# Substitutions in a nanobody directed at a TIGR01244 family sulfur transferase

The target was a TIGR01244 family sulfur transferase from Alteromonadaceae. Its site comprised two helical segments and the loop following each. All structures and effects described here came from computational prediction, and none was measured.

Target sequence: MSIVNLNDHFSVSGELNKQQLSELIENGLTMLINVRPDNETDQQKTSREWKLLCDSLGVSYQHIPVNSGCYAKQQIALFKQVLEQQNGLVHCFCRSGTRAAHLWALSQKEQSSFQQLQRICSSKGYDLSAIKDYFAD

Starting nanobody (VHH) sequence: QVQLQESGGGLVQAGGSLRLSCAASGTGNSSTLMGWYRQAPGKEREFVATITTKGYTNYADSVKGRFTISRDNAKNTVYLQMNSLKPEDTAVYYCAVYLLDEGGKEYWGQGTQVTVSS

Here is the predicted structure of the unmutated complex.
Amino acid sequence: MSIVNLNDHFSVSGELNKQQLSELIENGLTMLINVRPDNETDQQKTSREWKLLCDSLGVSYQHIPVNSGCYAKQQIALFKQVLEQQNGLVHCFCRSGTRAAHLWALSQKEQSSFQQLQRICSSKGYDLSAIKDYFAD
Amino acid sequence: QVQLQESGGGLVQAGGSLRLSCAASGTGNSSTLMGWYRQAPGKEREFVATITTKGYTNYADSVKGRFTISRDNAKNTVYLQMNSLKPEDTAVYYCAVYLLDEGGKEYWGQGTQVTVSS
């Protein structure tokens, strides 16, 4: 899965390789958010391994593990807080990028309607239908 | 073969300043991440600051506002200006280069001692 920009300062993807991480760094990456639980697949780089790599490269790292469709208020709030604290490029990954796009959309709930966020995400290949109920009042 | 030559360490009183330099050779035309790390006795090596070829910087919270990283791409040299030094800044400071175009190979200098007396 390629790197997909959801706005000028935030991108999502599936699992990164070293080339993709290097491209993000060259373009000003300051924060990498991993929303993938450890041990989802064989040979998956663990959160600890990601933390050590980011530390060696001077990139801030946050692990917010979530299962698909299961986004707690505290996880959404932390995700929003992490985004608000950064003045550079932030990238979020999981297995395919879908959970990353979901958390981003949920963090934007107070600024944008579900329909606006669905248009943005679906034009980039990410469907938000599974999180529609999070926007219901 | 990438080689790193560090300079600028020494002894300074608290509140003083030092400027570290690190010249890299053998990187060719690769895009690089250059930076400084430090290790105090009995502690793990910690990140201090990095800078990309394009000039994007990142700093550890403990040095923000006091340290400034810069680079001269023509000389392939990175600098760390350290102001308002504290005894806690005492460490061996290492220059590091990460070759972004070559799968992220990293290279380290031998380190330069910075000692801040009270």

Residues are numbered sequentially along each chain, without an antibody numbering scheme, and all substitutions were in the binder. Initially, binder Leu33, Thr52, Tyr98 and Leu100 covered a hydrophobic patch formed by target Ile25 and Leu57. Binder Ser31, Lys54 and Tyr56 met the target stretch from Glu26 to Gly28, while framework residues Tyr37 and Phe47 rested on target Ser56 and Gly58.

Variant 1. Introducing Thr52Arg and Tyr56Asn into CDR2 gave a decline in predicted binding relative to the starting design. Thr52 had rested against target Ile25, and Tyr56 had lain across target Glu26, Asn27 and Gly28. The variant could not be placed reliably, so its contacts were unknown. A long cation beside a hydrophobic residue, or the loss of a broad ring, may have been responsible. The starting design remained the incumbent, meaning the best so far.

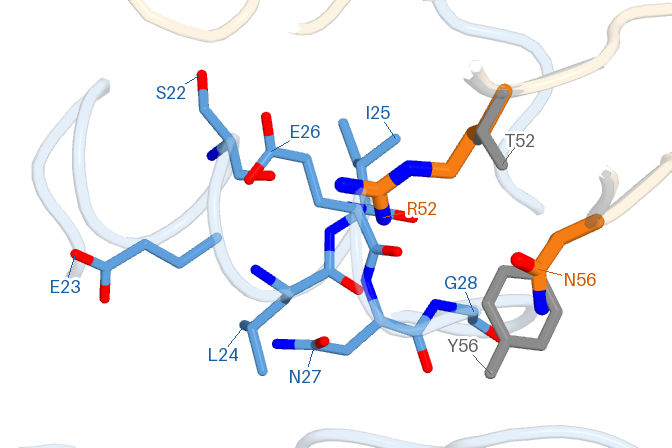
Thr52Arg and Tyr56Asn overlaid on the earlier pose near target Ser22 to Gly28, with old side chains gray, new ones orange and target residues blue. Each close-up shows one of several predicted models, with close polar atoms joined by dashes; the discussion ignores those that don't recur across predictions.

Variant 2. With Asn58Leu and Glu102Arg in place, the binder was predicted to outbind the incumbent. In CDR2, Asn58 had only grazed target Thr30 and Gly58, whereas leucine packed against both and against Val59. CDR3 position 102 made no persistent contact in either form. A like-charge approach between binder Asp101 and target Glu26 disappeared, as did the packing of binder Leu33 on target Leu57 and of binder Tyr56 on target Glu26. The added nonpolar contact was a plausible cause, although neither substitution was isolated. Both were carried forward.

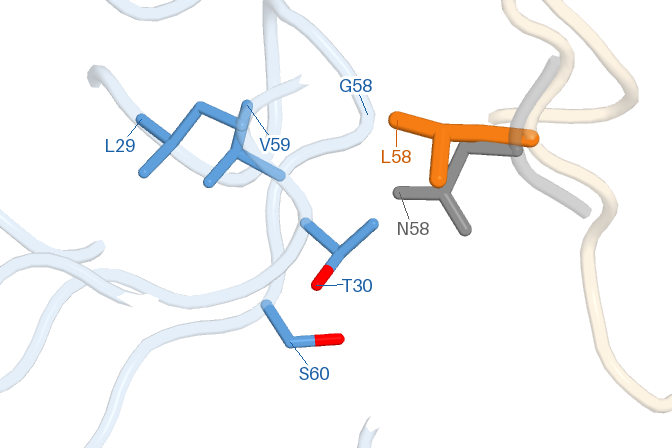
Asn58Leu beside target Thr30, Gly58 and Val59.

Variant 3. Built from the incumbent, the Gly104Leu variant was computed to be a much stronger binder. This CDR3 glycine had merely brushed target Ser22, but leucine reached target Leu21 and Leu57. The new side chain probably buried hydrophobic surface on both helical segments at once, which glycine could not do. The substitution was retained.

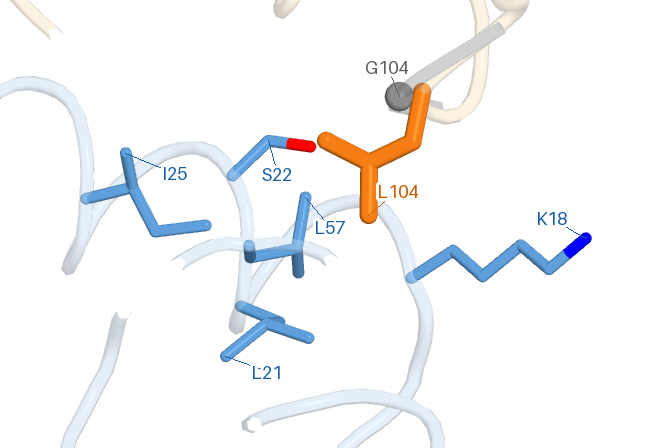
Gly104Leu among target Lys18, Leu21, Ser22, Ile25 and Leu57.

Variant 4. With Tyr98Phe, Gly103Ser and Lys105Leu in CDR3, the binder was expected to bind much as before. Phe98 kept the contact with target Leu57 but lacked the hydrogen bond that the incumbent's tyrosine made to the backbone of target Ser56. Ser103 turned a marginal contact with target Lys18 into packing and hydrogen-bonded to target Gln19, while position 105 stayed disengaged. Binder Leu104 reached target Ile25 and took over from Leu100 the backbone hydrogen bond to target Ser22. Gains and losses may have cancelled, and the incumbent was kept.

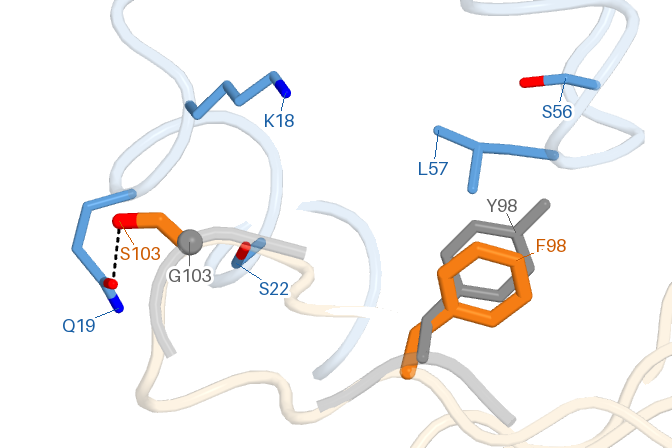
Gly103Ser and Tyr98Phe with target Lys18, Gln19, Ser22, Ser56 and Leu57.

Variant 5. Introducing Tyr98Ser produced a large decline in predicted binding. Serine scarcely reached target Leu57 and made no hydrogen bond to target Ser56. Since phenylalanine had been tolerated in variant 4, the loss of the ring's packing probably mattered more than the loss of that bond. Tyr98 was retained.

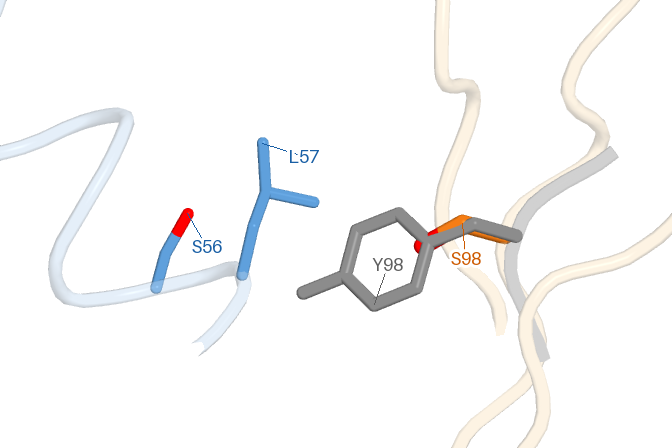
Tyr98Ser next to target Ser56 and Leu57.

Variant 6. With Lys54Asn and Leu104Lys in place, the modelled binder fell far short of the incumbent. Lys54 in CDR2 had hydrogen-bonded to target Asn27, and Leu104 had sat against target Leu21 and Leu57. No dependable pose emerged for the variant. Burying a charge against two leucines is generally costly, which implicated Lys104, although shortening residue 54 could also have contributed. Neither substitution was kept.

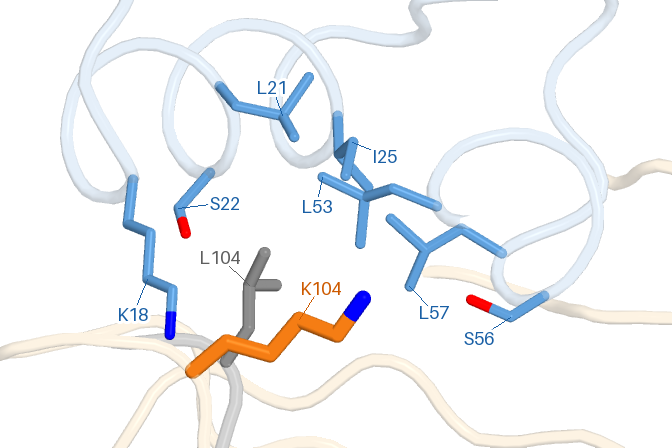
Leu104Lys overlaid on the earlier pose, near target Lys18, Leu21, Ile25, Leu53 and Leu57.

Variant 7. The Glu106Asp variant was predicted to be neither stronger nor weaker than the incumbent. Neither acid made lasting contact with the target from this CDR3 position, consistent with the lack of response to a shorter side chain of the same charge. Glu106 stayed.

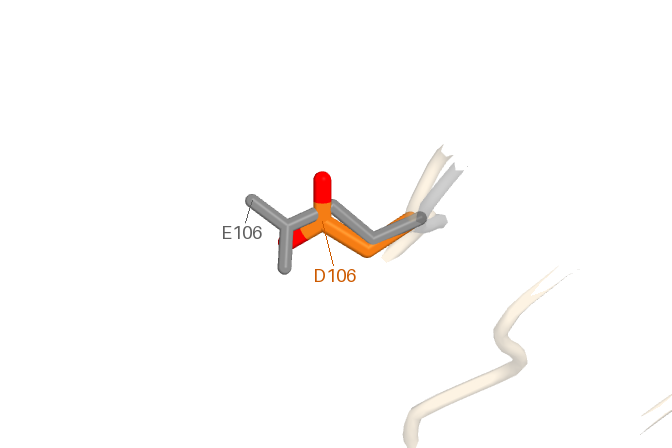
Glu106Asp, with no target residue near enough to be drawn.

Variant 8. With Thr52Asn, Tyr56Asn and Tyr98Phe, the binder was expected to bind less avidly. Asn52 exchanged packing on target Ile25 for hydrogen bonds to the backbone of Ile25 and Glu26. Asn56 touched only target Gly28, whereas tyrosine had also covered Glu26 and Asn27. Phe98 again kept target Leu57 and lost the bond to target Ser56. The new polar contacts apparently did not repay the lost packing, though the three effects could not be separated. The variant was discarded.

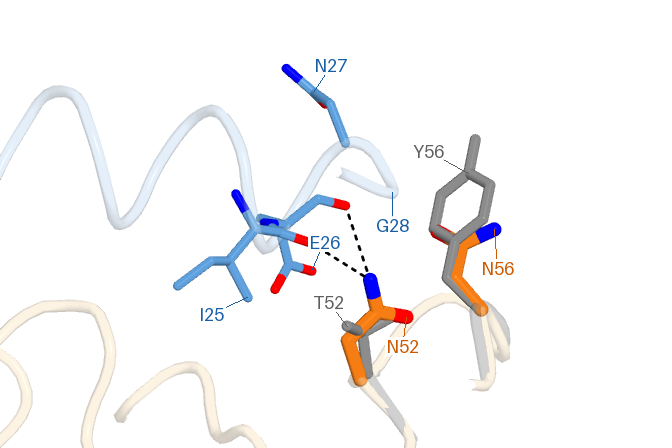
Tyr56Asn and Thr52Asn along target Ile25, Glu26, Asn27 and Gly28.

Variant 9. Introducing Thr52Ser, Tyr98Met and Gly103Ala led to a decline in computed binding. Without threonine's methyl group, Ser52 lost target Ile25 and only skimmed Glu26. Met98 still met target Leu57 but made no bond to target Ser56. Ala103 packed against target Lys18 and Gln19, the backbones of binder Ala103 and Leu100 bonded to Gln19, and binder Leu104 reached target Ile25. Losses at position 52, 98 or both presumably outweighed these additions, and the incumbent stood.

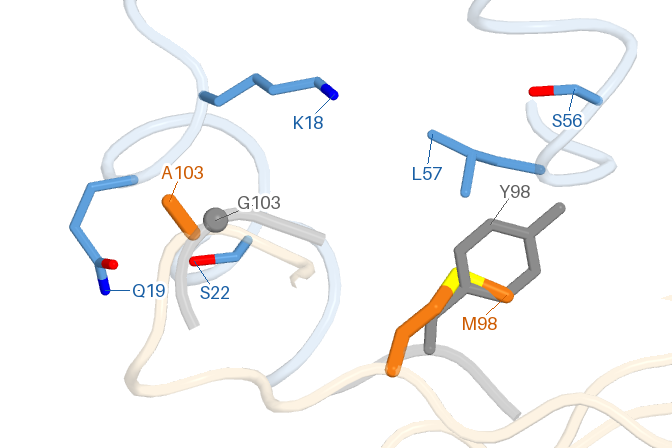
Gly103Ala and Tyr98Met with target Lys18, Gln19, Ser22, Ser56 and Leu57.

Variant 10. With Tyr56Met, Tyr98Leu and Leu100Ile in place, the binder was predicted to underperform the incumbent by a wide margin. The original residues had together covered target Ser22, Ile25 to Gly28, and Leu57, and had hydrogen-bonded to target Ser22 and Ser56. The variant's pose was too uncertain to assign contacts. Removing two rings while reshaping a leucine may have disrupted the fit in several places. None of the substitutions was adopted.

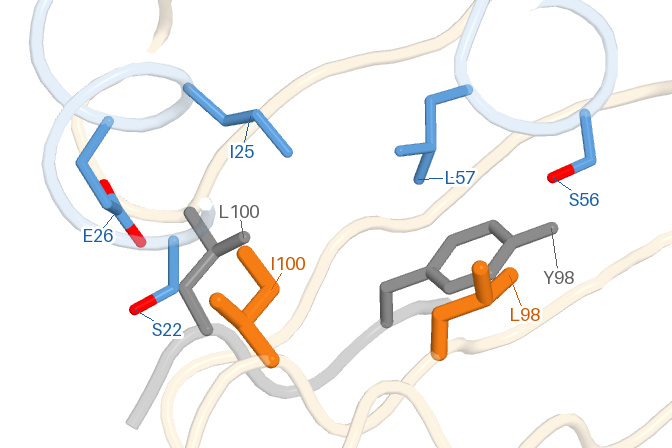
Leu100Ile and Tyr98Leu with target Ser22, Ile25, Glu26, Ser56 and Leu57.

Variant 11. Derived from the incumbent, the Ser31Asn variant had about the same predicted binding strength. This CDR1 residue lost its hydrogen bond to target Glu26 but continued to lie against it, suggesting that the bond contributed little. Ser31 was kept.

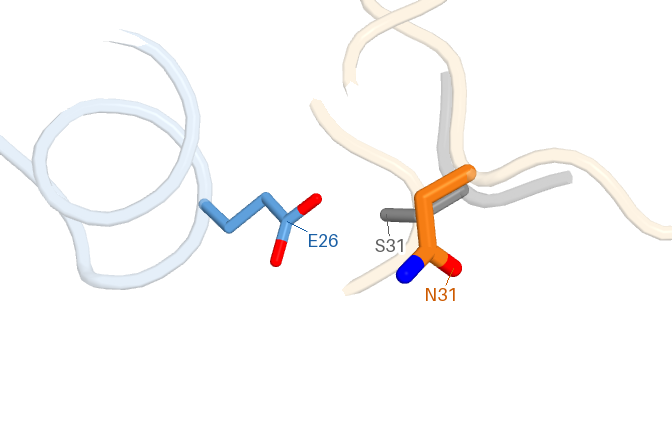
Ser31Asn beside target Glu26.

Variant 12. With Leu100Gly, the binder was expected to bind far less avidly. This CDR3 leucine had covered target Ser22, Ile25 and Glu26, with a backbone hydrogen bond to Ser22. Glycine retained only a faint contact with Ser22. Binder Thr32 and Thr52 gained contact with target Glu26, while binder Ser31 lost its bond to it. The missing side chain probably left a gap, and glycine may also have loosened the loop. The substitution was rejected.

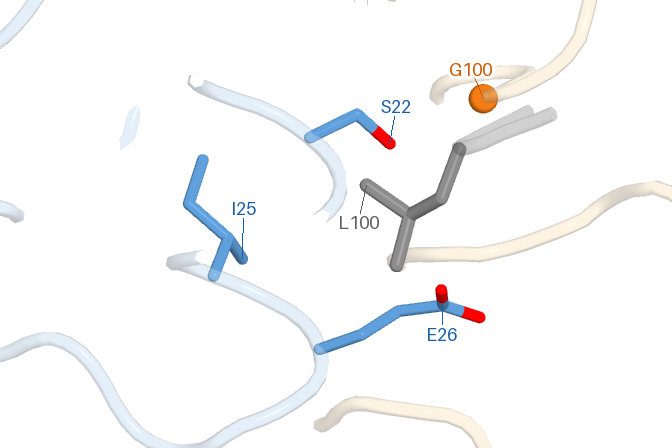
Leu100Gly opposite target Ser22, Ile25 and Glu26.

Variant 13. Introducing Leu100Ile alone brought a decline in predicted binding. Isoleucine preserved the backbone bond to target Ser22 and the packing on Ser22 and Glu26, but no longer met target Ile25. Because the isomers differ in where they branch, shape appeared to matter here as well as hydrophobicity. Leu100 remained.

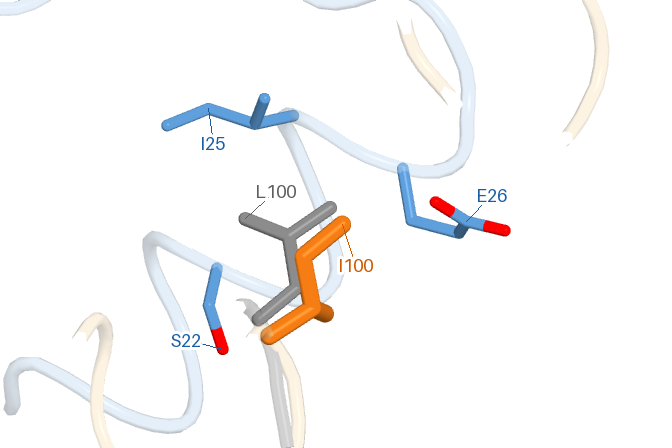
Leu100Ile opposite target Ser22, Ile25 and Glu26.

Variant 14. With Ser30Arg, Tyr98Phe and Gly103Ser in place, the binder was computed to outbind the incumbent. CDR1 position 30 had no stable target contact before or after, and Ser103, like glycine, only grazed target Lys18. Phe98 packed on target Ser56 and Leu57 without the hydrogen bond, and binder Leu33 regained contact with Leu57. The backbone bond to target Ser22 passed from binder Leu100 to Asp101, the backbone of binder Arg102 bonded to target Gln19, and binder Leu58 lost contact with target Gly58. Variant 4 had shared two of these substitutions without benefit, which pointed to Arg30 or the retention of Lys105, but neither had contacts that explained the gain. All three substitutions were carried forward.

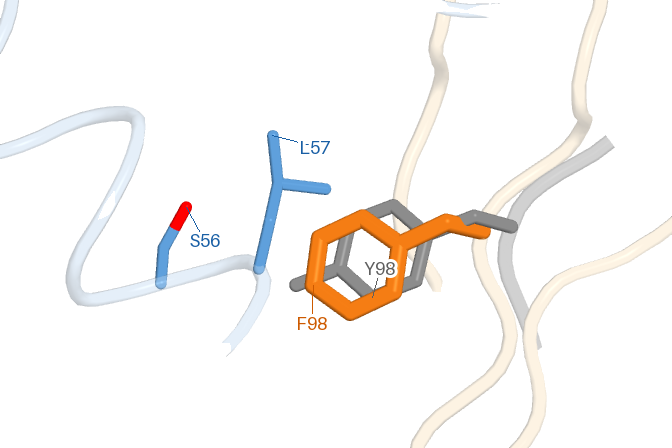
Tyr98Phe next to target Ser56 and Leu57.

Variant 15. The variant carrying the reversions Phe98Tyr and Arg102Glu was predicted to be neither stronger nor weaker than the incumbent. Tyr98 kept target Leu57 and hydrogen-bonded to both the backbone and side chain of target Ser56. Glu102 preserved the packing and backbone bond that arginine had made with target Gln19. Unless the two effects offset each other, neither the hydroxyl at 98 nor the charge at 102 mattered much. The incumbent was unchanged.

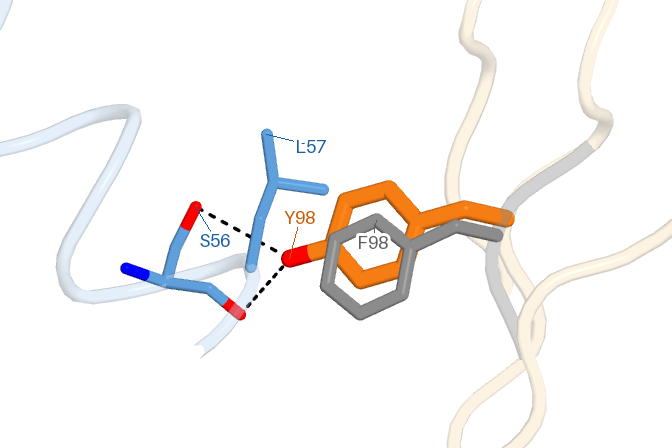
Phe98Tyr next to target Ser56 and Leu57.

The best design overall was variant 14, which carried Ser30Arg, Asn58Leu, Tyr98Phe, Glu102Arg, Gly103Ser and Gly104Leu. It was predicted to bind far better than the starting design, and its interface was modelled with confidence.

Final sequence: QVQLQESGGGLVQAGGSLRLSCAASGTGNRSTLMGWYRQAPGKEREFVATITTKGYTLYADSVKGRFTISRDNAKNTVYLQMNSLKPEDTAVYYCAVFLLDRSLKEYWGQGTQVTVSS

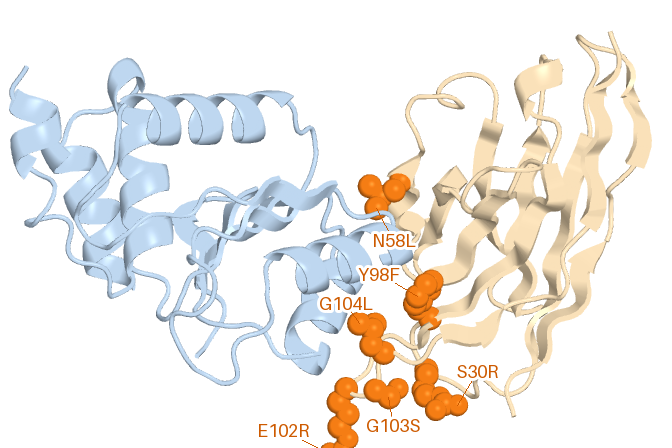
The final complex, with the target pale blue, the binder pale orange and side chains that differ from the start as orange spheres.

Taken together, the predictions favored close nonpolar packing over target Leu21, Ile25 and Leu57. The clearest support was for three binder positions in CDR3: leucine at 104 to span both helices, leucine at 100 to reach Ile25, and an aromatic ring, phenylalanine or tyrosine, at 98. Combined substitutions gave less direct support for binder Thr52 against target Ile25, Tyr56 over target Glu26 to Gly28, and Leu58 against target Thr30 and Val59. Binder positions 31, 102, 103, 105 and 106 appeared more tolerant, and extra hydrogen bonds did not reliably help. The predictions disfavored small residues at 98 or 100 and even isoleucine at 100, and, with less certainty, a charge at 104 or the replacement of Thr52 or Tyr56.